# Fitting a nanobody to molybdopterin-guanine dinucleotide biosynthesis protein B

On the surface of molybdopterin-guanine dinucleotide biosynthesis protein B from Sporosarcina, a short helix and its flanking loops lie near both ends of the chain. This is the patch covered by our binder, a 115-residue nanobody. All structures and binding outcomes here are computational predictions, and none has been measured.

The target sequence: MGALKTLHIVGYKNSGKTTLLERWIGIVKAKGLTVAVLKHHGHAGQIELPSTITDTSRFFDKGADSTLVAGGGSAQLLLNNEPSFGALKALVTYDSPDVLLIEGFKDERGAKVVLVRSCEDWNTLQELEKIQLVIGEVDPGGYPIIKDRGDSVQLDNWFTDWLNREGHYETI

The starting nanobody: QLQLVESGGGLVQAGGSMRLSCAASRNIGDLVRGWHRQAPGKQRELVAKIILGLTKYADSVKGRFTISRDNTKNTVYLQMNSLKVEDTAVYYCAAEDWDEERIYWGQGTQVTVSS

In silico complex, binder last:
């Protein structure tokens, strides 16, 4: 285990997490940094497999405990179990990225950006630990806030500053 | 709570082979298993680790060392081939708990490669 700059992007369904995460991945890459992403699937049921029908899907459906496909400059790993959050972090950061961005896992430790659709969302989410920024039209109760989630300039400036800040590393 | 016990170290001639074993006192699930080493006067360095079946090796041992595991015995192995004098070190097994941000270490086993 080592030190890794890490940020959770959390919020309820349709709060804009995925769009924000996609944008911020672009910022990390534009700075010449490497980034890993870990996402919690919050829906009931299995994760949707890639749209191409492949032998990989057939092996998985037959109960292979793990299946790996590599080629064309990329690789895909399918697991027929759900590893712990810690094991998933270890796996996705295998190649020692500069930054880890996590969509969801709101109850886990780590710095968080919280997207809220309404004061109702905020009433629930305000009790999360290590909130660094609130995004949405609410009374943040003393936390830093960006009320207009469409203000990509302000959002990107905050994230760029966060990337430059000391802290948000975990070491053992 | 969690104890890791290395075995298999000792003296070996350069070019030889050796296998280290590390048994965990209980099933440790998804914890990241690995081997580190510390040569005299040097800092401990990663040798190999296995993460949900994915292996990673230090450049200095790639192609010569192989990490593997037997989950039914809660044991990981380090097969060391084509040993060199510079591989001489105390070898420690590790179990990394990324949820609790803790590393458990074994007591270490000496590997000495003679010319």

Numbering runs sequentially along each chain, without an antibody scheme. Residues belong to the nanobody unless marked as the target's, and CDR1, CDR2 and CDR3 are its binding loops. Each mutant is built on and compared with the parent, the best design so far.

## 1. p.Ile51Leu, p.Lys56Trp and p.Trp98Ala

In CDR2, Ile51 rests against target Ala90 and Leu91, while Lys56 touches target Tyr94 and hydrogen-bonds to its backbone. In CDR3, Trp98 covers target Met1, Gly86, Lys89 and Ala90. Is binding impaired by replacing all three?

Yes, it is predicted to be severely impaired, and no reliable bound arrangement emerges. Losing the broad tryptophan ring is a plausible cause, though the other mutations may share the blame.

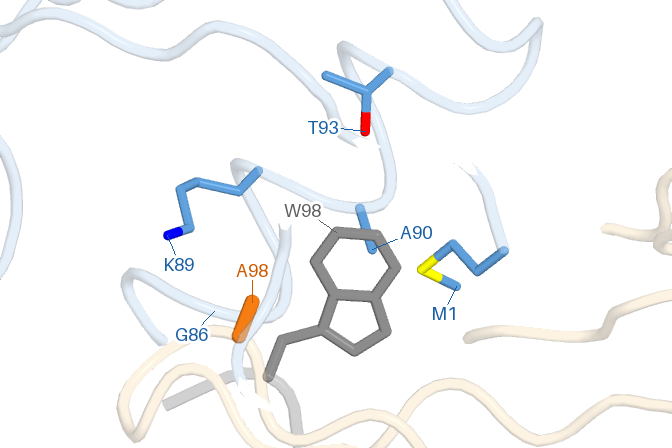
The p.Trp98Ala site, with the old side chain gray, the new one orange, and target residues including Met1, Lys89 and Ala90 blue. Here and below, any dashes link polar atoms that lie close in one sampled model; some don't hold up in repeat predictions, and the text doesn't count them.

## 2. p.Leu54Lys

Leu54 in CDR2 lies against target Leu91 and Tyr94, where the helix gives way to a loop. Does lysine here improve, impair or maintain binding?

It likely impairs it, by a wide margin. The mutant cannot be placed on the target with confidence. Pressing a charged group against these largely nonpolar side chains probably strips it of water with little compensation.

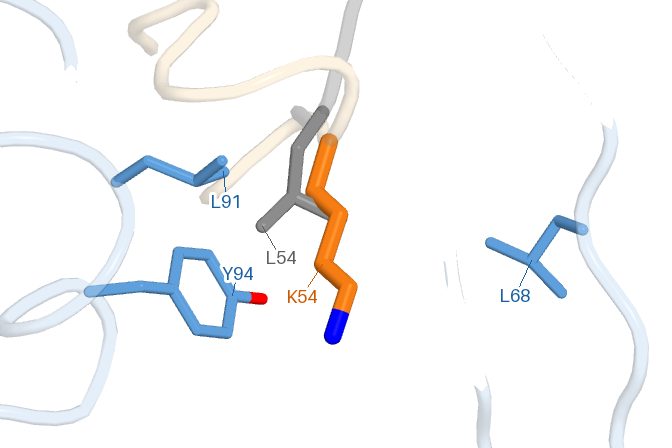
The p.Leu54Lys mutant laid onto the parent's pose, beside target Leu68, Leu91 and Tyr94.

## 3. p.Trp98Tyr

Trp98 spans the target's helix and Met1, and tyrosine offers a smaller aromatic ring with a hydroxyl. What is the best estimate: does the swap strengthen, weaken or preserve binding?

It weakens it, by this estimate, and the new contacts are uncertain. In this parent, the interface may depend on the larger ring's coverage.

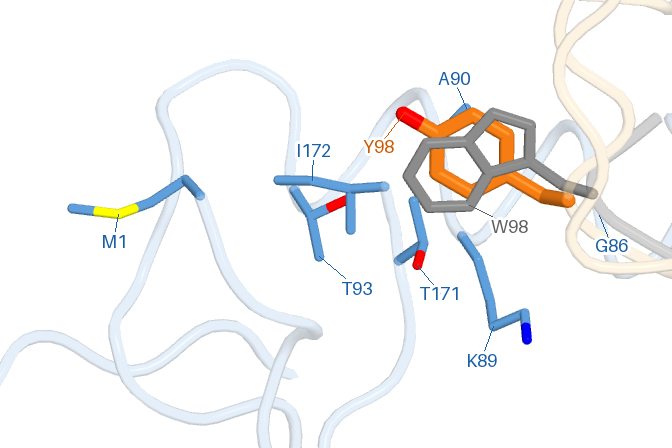
The p.Trp98Tyr site among target Met1, Gly86, Lys89, Ala90 and Ile172.

## 4. p.Glu96Trp

Glu96 in CDR3 touches target Met1 and hydrogen-bonds to its backbone. Is there any binding penalty from putting tryptophan there?

Yes, a penalty is predicted, with no dependable pose to inspect. Tryptophan cannot accept hydrogen bonds as a carboxylate does, and its bulk may crowd the target's N-terminus.

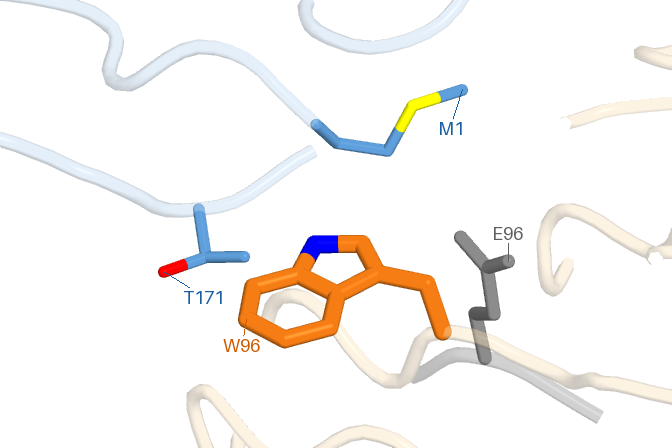
The p.Glu96Trp site beside target Met1 and Thr171.

## 5. p.Leu52Phe and p.Gly53Val

Leu52 in CDR2 sits against target Pro83, Ala87 and Leu91, while Gly53 makes no consistent contact. Does enlarging both compromise binding relative to the parent?

No, it is a predicted improvement, and this mutant becomes the parent. Phe52 keeps the leucine's contacts and adds target Leu79, while Val53 reaches target Leu77. Extending nonpolar contact onto these strand residues probably helps, although neither mutation can be credited alone.

Elsewhere, salt bridges form from Lys56 to target Asp95 and from Glu101 to target Arg109. Asp30 loses its packing against target Pro83, as does Glu96 against target Met1.

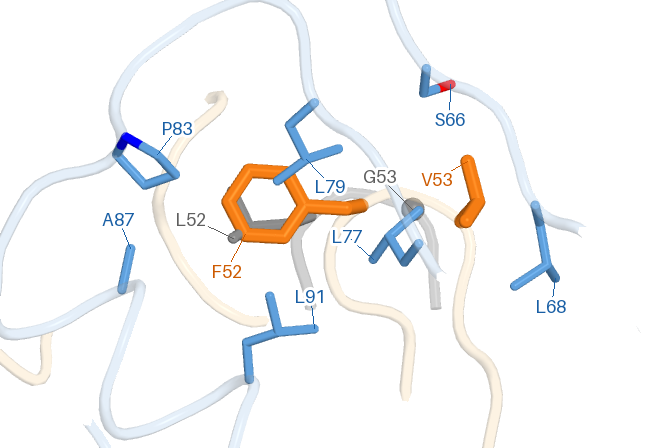
The p.Leu52Phe and p.Gly53Val sites with target Leu77, Leu79, Pro83, Ala87 and Leu91.

## 6. p.Phe52Ile, p.Trp98Lys and p.Ile103Val

Phe52 meets target Leu79, Pro83, Ala87 and Leu91. Trp98 now covers target Gly86, Lys89, Ala90 and Ile172, and Ile103 in CDR3 touches target Met1. Is binding impaired by this trio?

Yes, heavily, according to the prediction, which finds no convincing pose. Removing both aromatic rings may cost too much packing, and Lys98 could be repelled by target Lys89, but the effects cannot be separated.

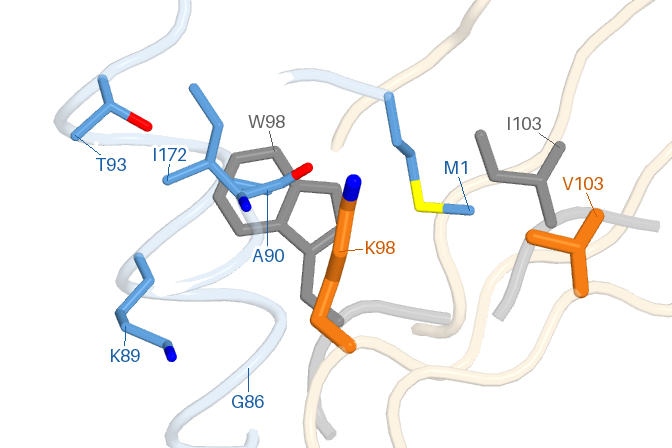
The p.Trp98Lys and p.Ile103Val sites near target Met1, Gly86, Lys89, Ala90 and Ile172.

## 7. p.Asp30Glu

Asp30 in CDR1 touches target Ala87. Glutamate carries the same charge on a side chain one carbon longer. Would you expect it to improve, impair or maintain binding?

It likely maintains it, so the parent stays. Glu30 touches target Pro83 as well as Ala87, and hydrogen-bonds to the backbone and side chain of target Ser84. Meanwhile, Lys49 takes over from Lys56 in bonding to the backbone of target Tyr94. The added hydrogen bonds may merely replace those otherwise made with water.

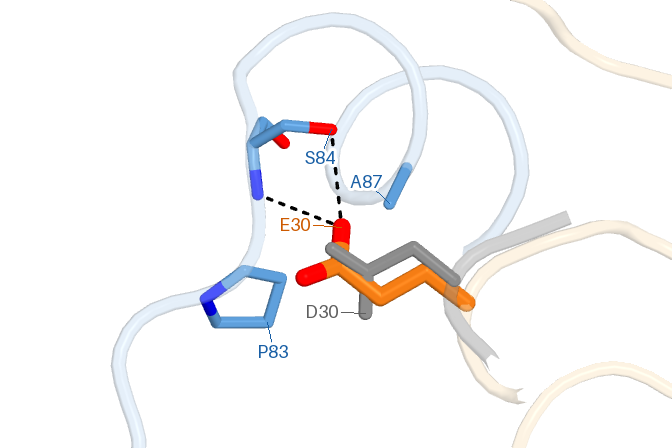
The p.Asp30Glu site beside target Pro83, Ser84 and Ala87.

## 8. p.Asp30Glu, p.Arg33Met and p.Trp98Tyr

Asp30 touches target Ala87, Arg33 in CDR1 has no lasting target contact, and Trp98 lies across the target's helix and Ile172. Does changing them together strengthen, weaken or preserve binding?

It strengthens it, by this estimate, and all three mutations carry forward. Glu30 again reaches target Pro83 and Ser84, Met33 makes no steady contact, and Tyr98 keeps target Gly86, Ala90 and Ile172 but gives up target Lys89. Lys49 again takes over the bond to target Tyr94, and Glu96 regains its packing against target Met1.

Alone, p.Asp30Glu is neutral, and p.Trp98Tyr is harmful in the starting design. Met33 may help indirectly, or tyrosine may suit its altered surroundings. The contacts do not settle the matter.

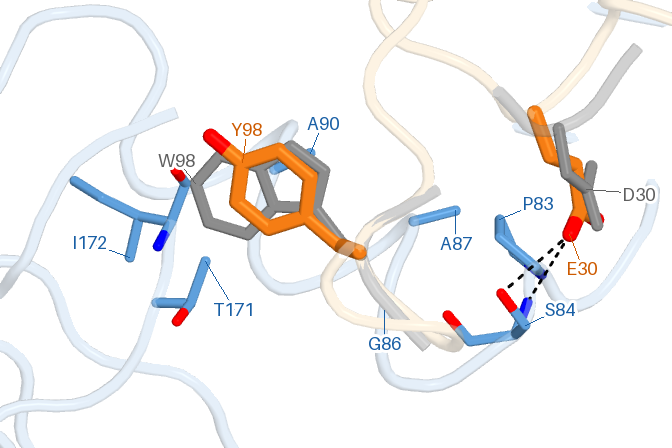
The p.Trp98Tyr and p.Asp30Glu sites with target Pro83, Ser84, Gly86, Ala90 and Ile172.

## 9. p.Val32Thr and p.Glu101Gly

Val32 in CDR1 only grazes target Ala90. Glu101 in CDR3 pairs with target Arg109 and rests on target Thr171. Any binding penalty from these two mutations?

Yes, a large one is predicted. Thr32 still grazes target Ala90, while Gly101 loses the glutamate's contacts and just brushes target Met1. Removing that side chain may leave a gap and loosen CDR3, though the more polar Thr32 could also contribute.

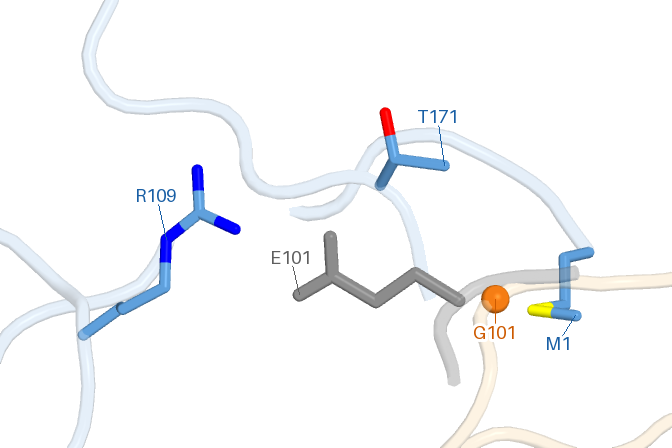
The p.Glu101Gly site near target Met1, Arg109 and Thr171.

## 10. p.Leu54Ile

Leu54 contacts target Leu91 and Tyr94, and isoleucine is the same size but branches closer to the backbone. Does the swap compromise binding?

No, predicted binding roughly matches that of the parent, which is retained. Ile54 keeps the same partners, although Lys49 loses its hydrogen bond to target Tyr94. Together with the lysine result, this suggests that nonpolar character matters more here than exact shape.

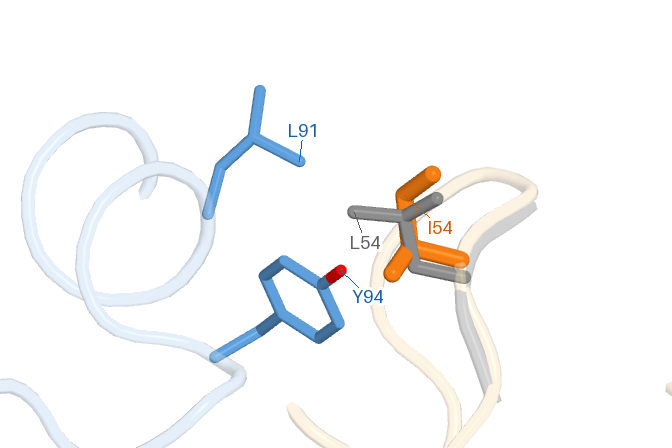
The p.Leu54Ile site against target Leu91 and Tyr94.

## 11. p.Glu30Trp and p.Lys49Trp

Glu30 touches target Pro83 and Ala87 and hydrogen-bonds to target Ser84. Beyond the helix's other end, Lys49 in CDR2 bonds to the backbone of target Tyr94. Is binding impaired by tryptophan at both positions?

Yes, the computed loss is large, and the pose becomes uncertain. The bulky rings probably disrupt these polar contacts or fail to fit, but either mutation could be responsible.

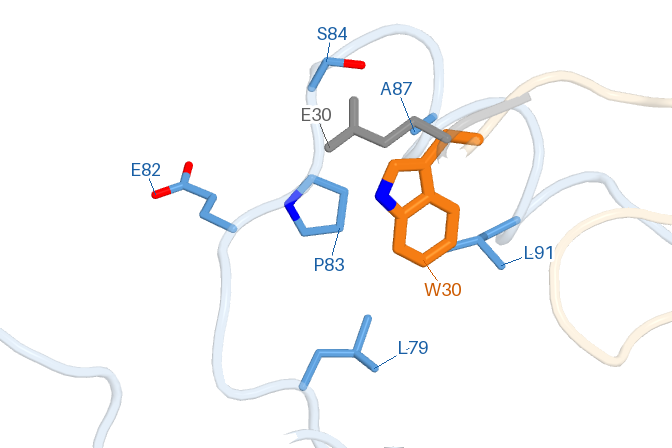
The p.Glu30Trp site near target Glu82, Pro83, Ser84 and Ala87.

## 12. p.Phe52Gly and p.Tyr98Phe

In this parent, Phe52 covers target Pro83, Ala87 and Leu91, and Tyr98 meets target Gly86, Ala90 and Ile172. Does removing the first side chain and the second's hydroxyl improve, impair or maintain binding?

It likely impairs it greatly, leaving no trustworthy picture of the contacts. Losing the whole Phe52 side chain is the more obvious suspect, although the hydroxyl is never tested alone.

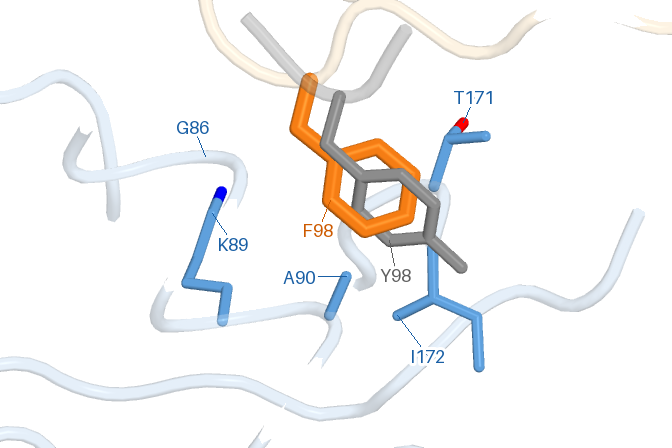
The p.Tyr98Phe site with target Gly86, Lys89, Ala90 and Ile172.

## 13. p.Glu30Met and p.Tyr98Met

Glu30 hydrogen-bonds to target Ser84, while Tyr98 lies against the target's helix and Ile172. At a best guess, does methionine at both sites strengthen, weaken or preserve binding?

It weakens it sharply, by this estimate, and no clear binding mode appears. Flexible methionine offers neither a carboxylate nor a flat ring, and either loss might matter.

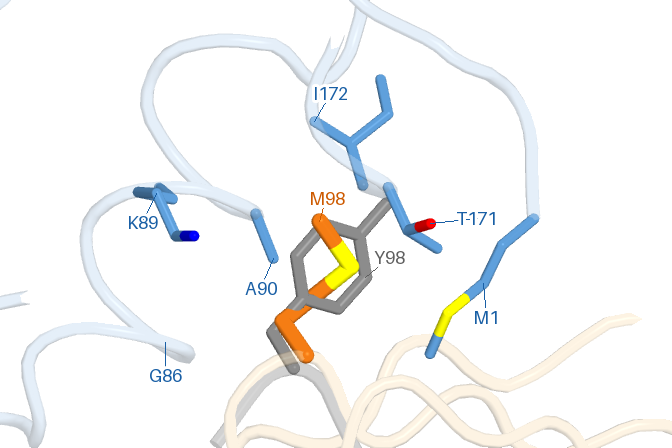
The p.Tyr98Met site among target Met1, Gly86, Ala90 and Ile172.

## 14. p.Glu101Leu

Glu101 forms a salt bridge with target Arg109 and touches target Thr171. Leucine has similar bulk and no charge. Is there any binding penalty?

None: the prediction is a bonus, and this mutant becomes the parent. Leu101 nestles against target Met1, Thr171 and Ile172, where the chain's ends meet. This nonpolar packing seems to be worth more than the salt bridge, whereas the glycine in mutant 9 supplies neither.

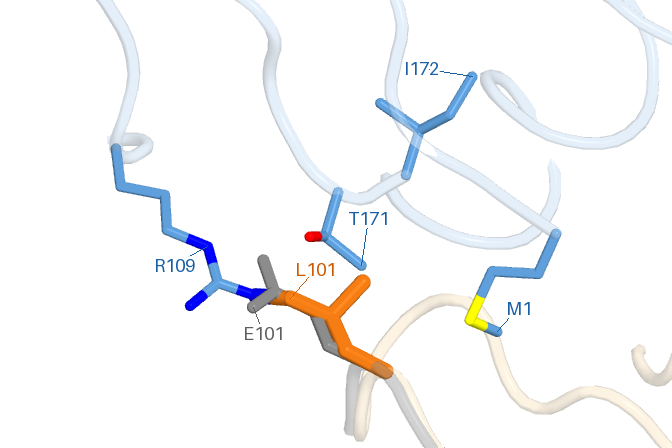
The p.Glu101Leu site with target Met1, Arg109, Thr171 and Ile172.

## 15. p.Ile51Val and p.Arg102Phe

Ile51 presses on target Ala90 and Leu91, while Arg102 in CDR3 scarcely reaches target Met1. Does this pair compromise binding relative to the parent?

Yes, it is predicted to. Val51 keeps the same partners and Phe102 remains peripheral, but Leu101 loses contact with target Ile172. Valine may fit less snugly, or phenylalanine may shift CDR3.

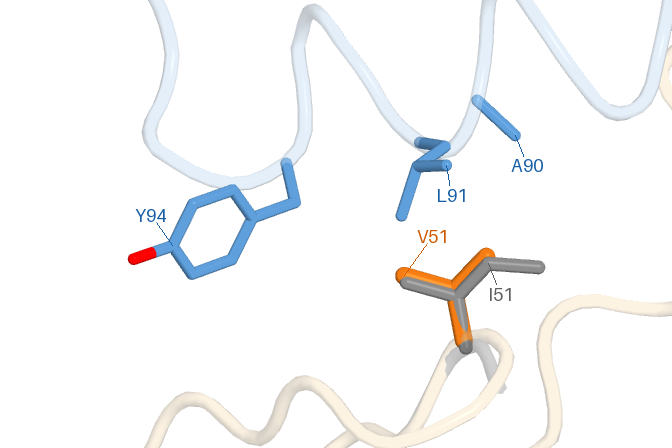
The p.Ile51Val site beside target Ala90, Leu91 and Tyr94.

## 16. p.Tyr98Gln

Tyr98 now contacts target Met1, Gly86, Ala90 and Ile172. Is binding impaired by glutamine, which is polar and has no ring?

Yes, modelled binding is impaired. Gln98 loses target Met1 while keeping the other partners. Glu96 also loses its hydrogen bond to target Met1, Ile103 leaves that same residue, and Leu101 parts from target Thr171. The ring may therefore help hold its CDR3 neighbors in place.

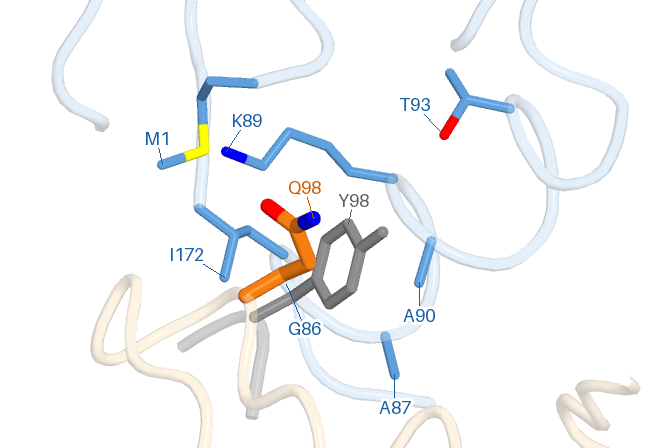
The p.Tyr98Gln site among target Met1, Gly86, Ala90 and Ile172.

## What this target wants from a binder

The best design is mutant 14, which carries p.Asp30Glu, p.Arg33Met, p.Leu52Phe, p.Gly53Val, p.Trp98Tyr and p.Glu101Leu. Its predicted binding is far better than the starting nanobody's, with moderate confidence in the modelled interface.

Its sequence: QLQLVESGGGLVQAGGSMRLSCAASRNIGELVMGWHRQAPGKQRELVAKIIFVLTKYADSVKGRFTISRDNTKNTVYLQMNSLKVEDTAVYYCAAEDYDELRIYWGQGTQVTVSS

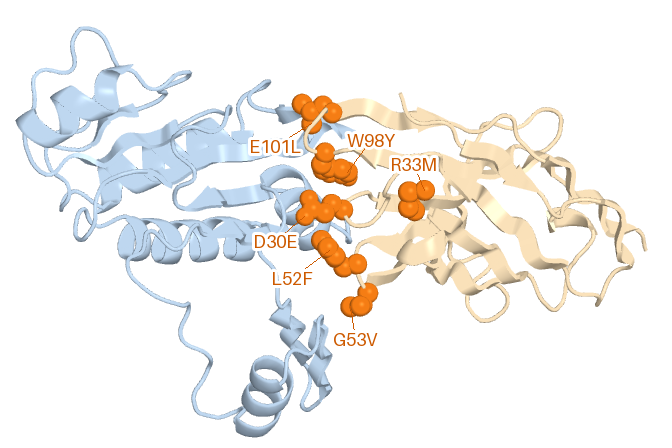
The final complex, with the target pale blue, the nanobody pale orange, and side chains that differ from the start as orange spheres.

The predictions favor a nonpolar CDR2, with Ile51, Phe52, Val53 and either leucine or isoleucine at 54 covering the target's helix and nearby leucines. In CDR3 they favor an aromatic ring at 98, tryptophan or tyrosine depending on the surrounding sequence, and leucine at 101 against the target's chain ends, with Ile103 alongside.

Polar contacts complete the modelled interface. Glu30 and Asp99 bond to target Ser84, Glu96 to target Met1 and Lys49 to target Tyr94, while Lys56 pairs with target Asp95. Extra hydrogen bonds alone, however, need not improve predicted binding.

The predictions argue directly against lysine at 54, tryptophan at 96 and glutamine at 98. Less certainly, because the mutations come in groups, they also discourage glycine at 52 or 101 and tryptophan at 30, 49 or 56.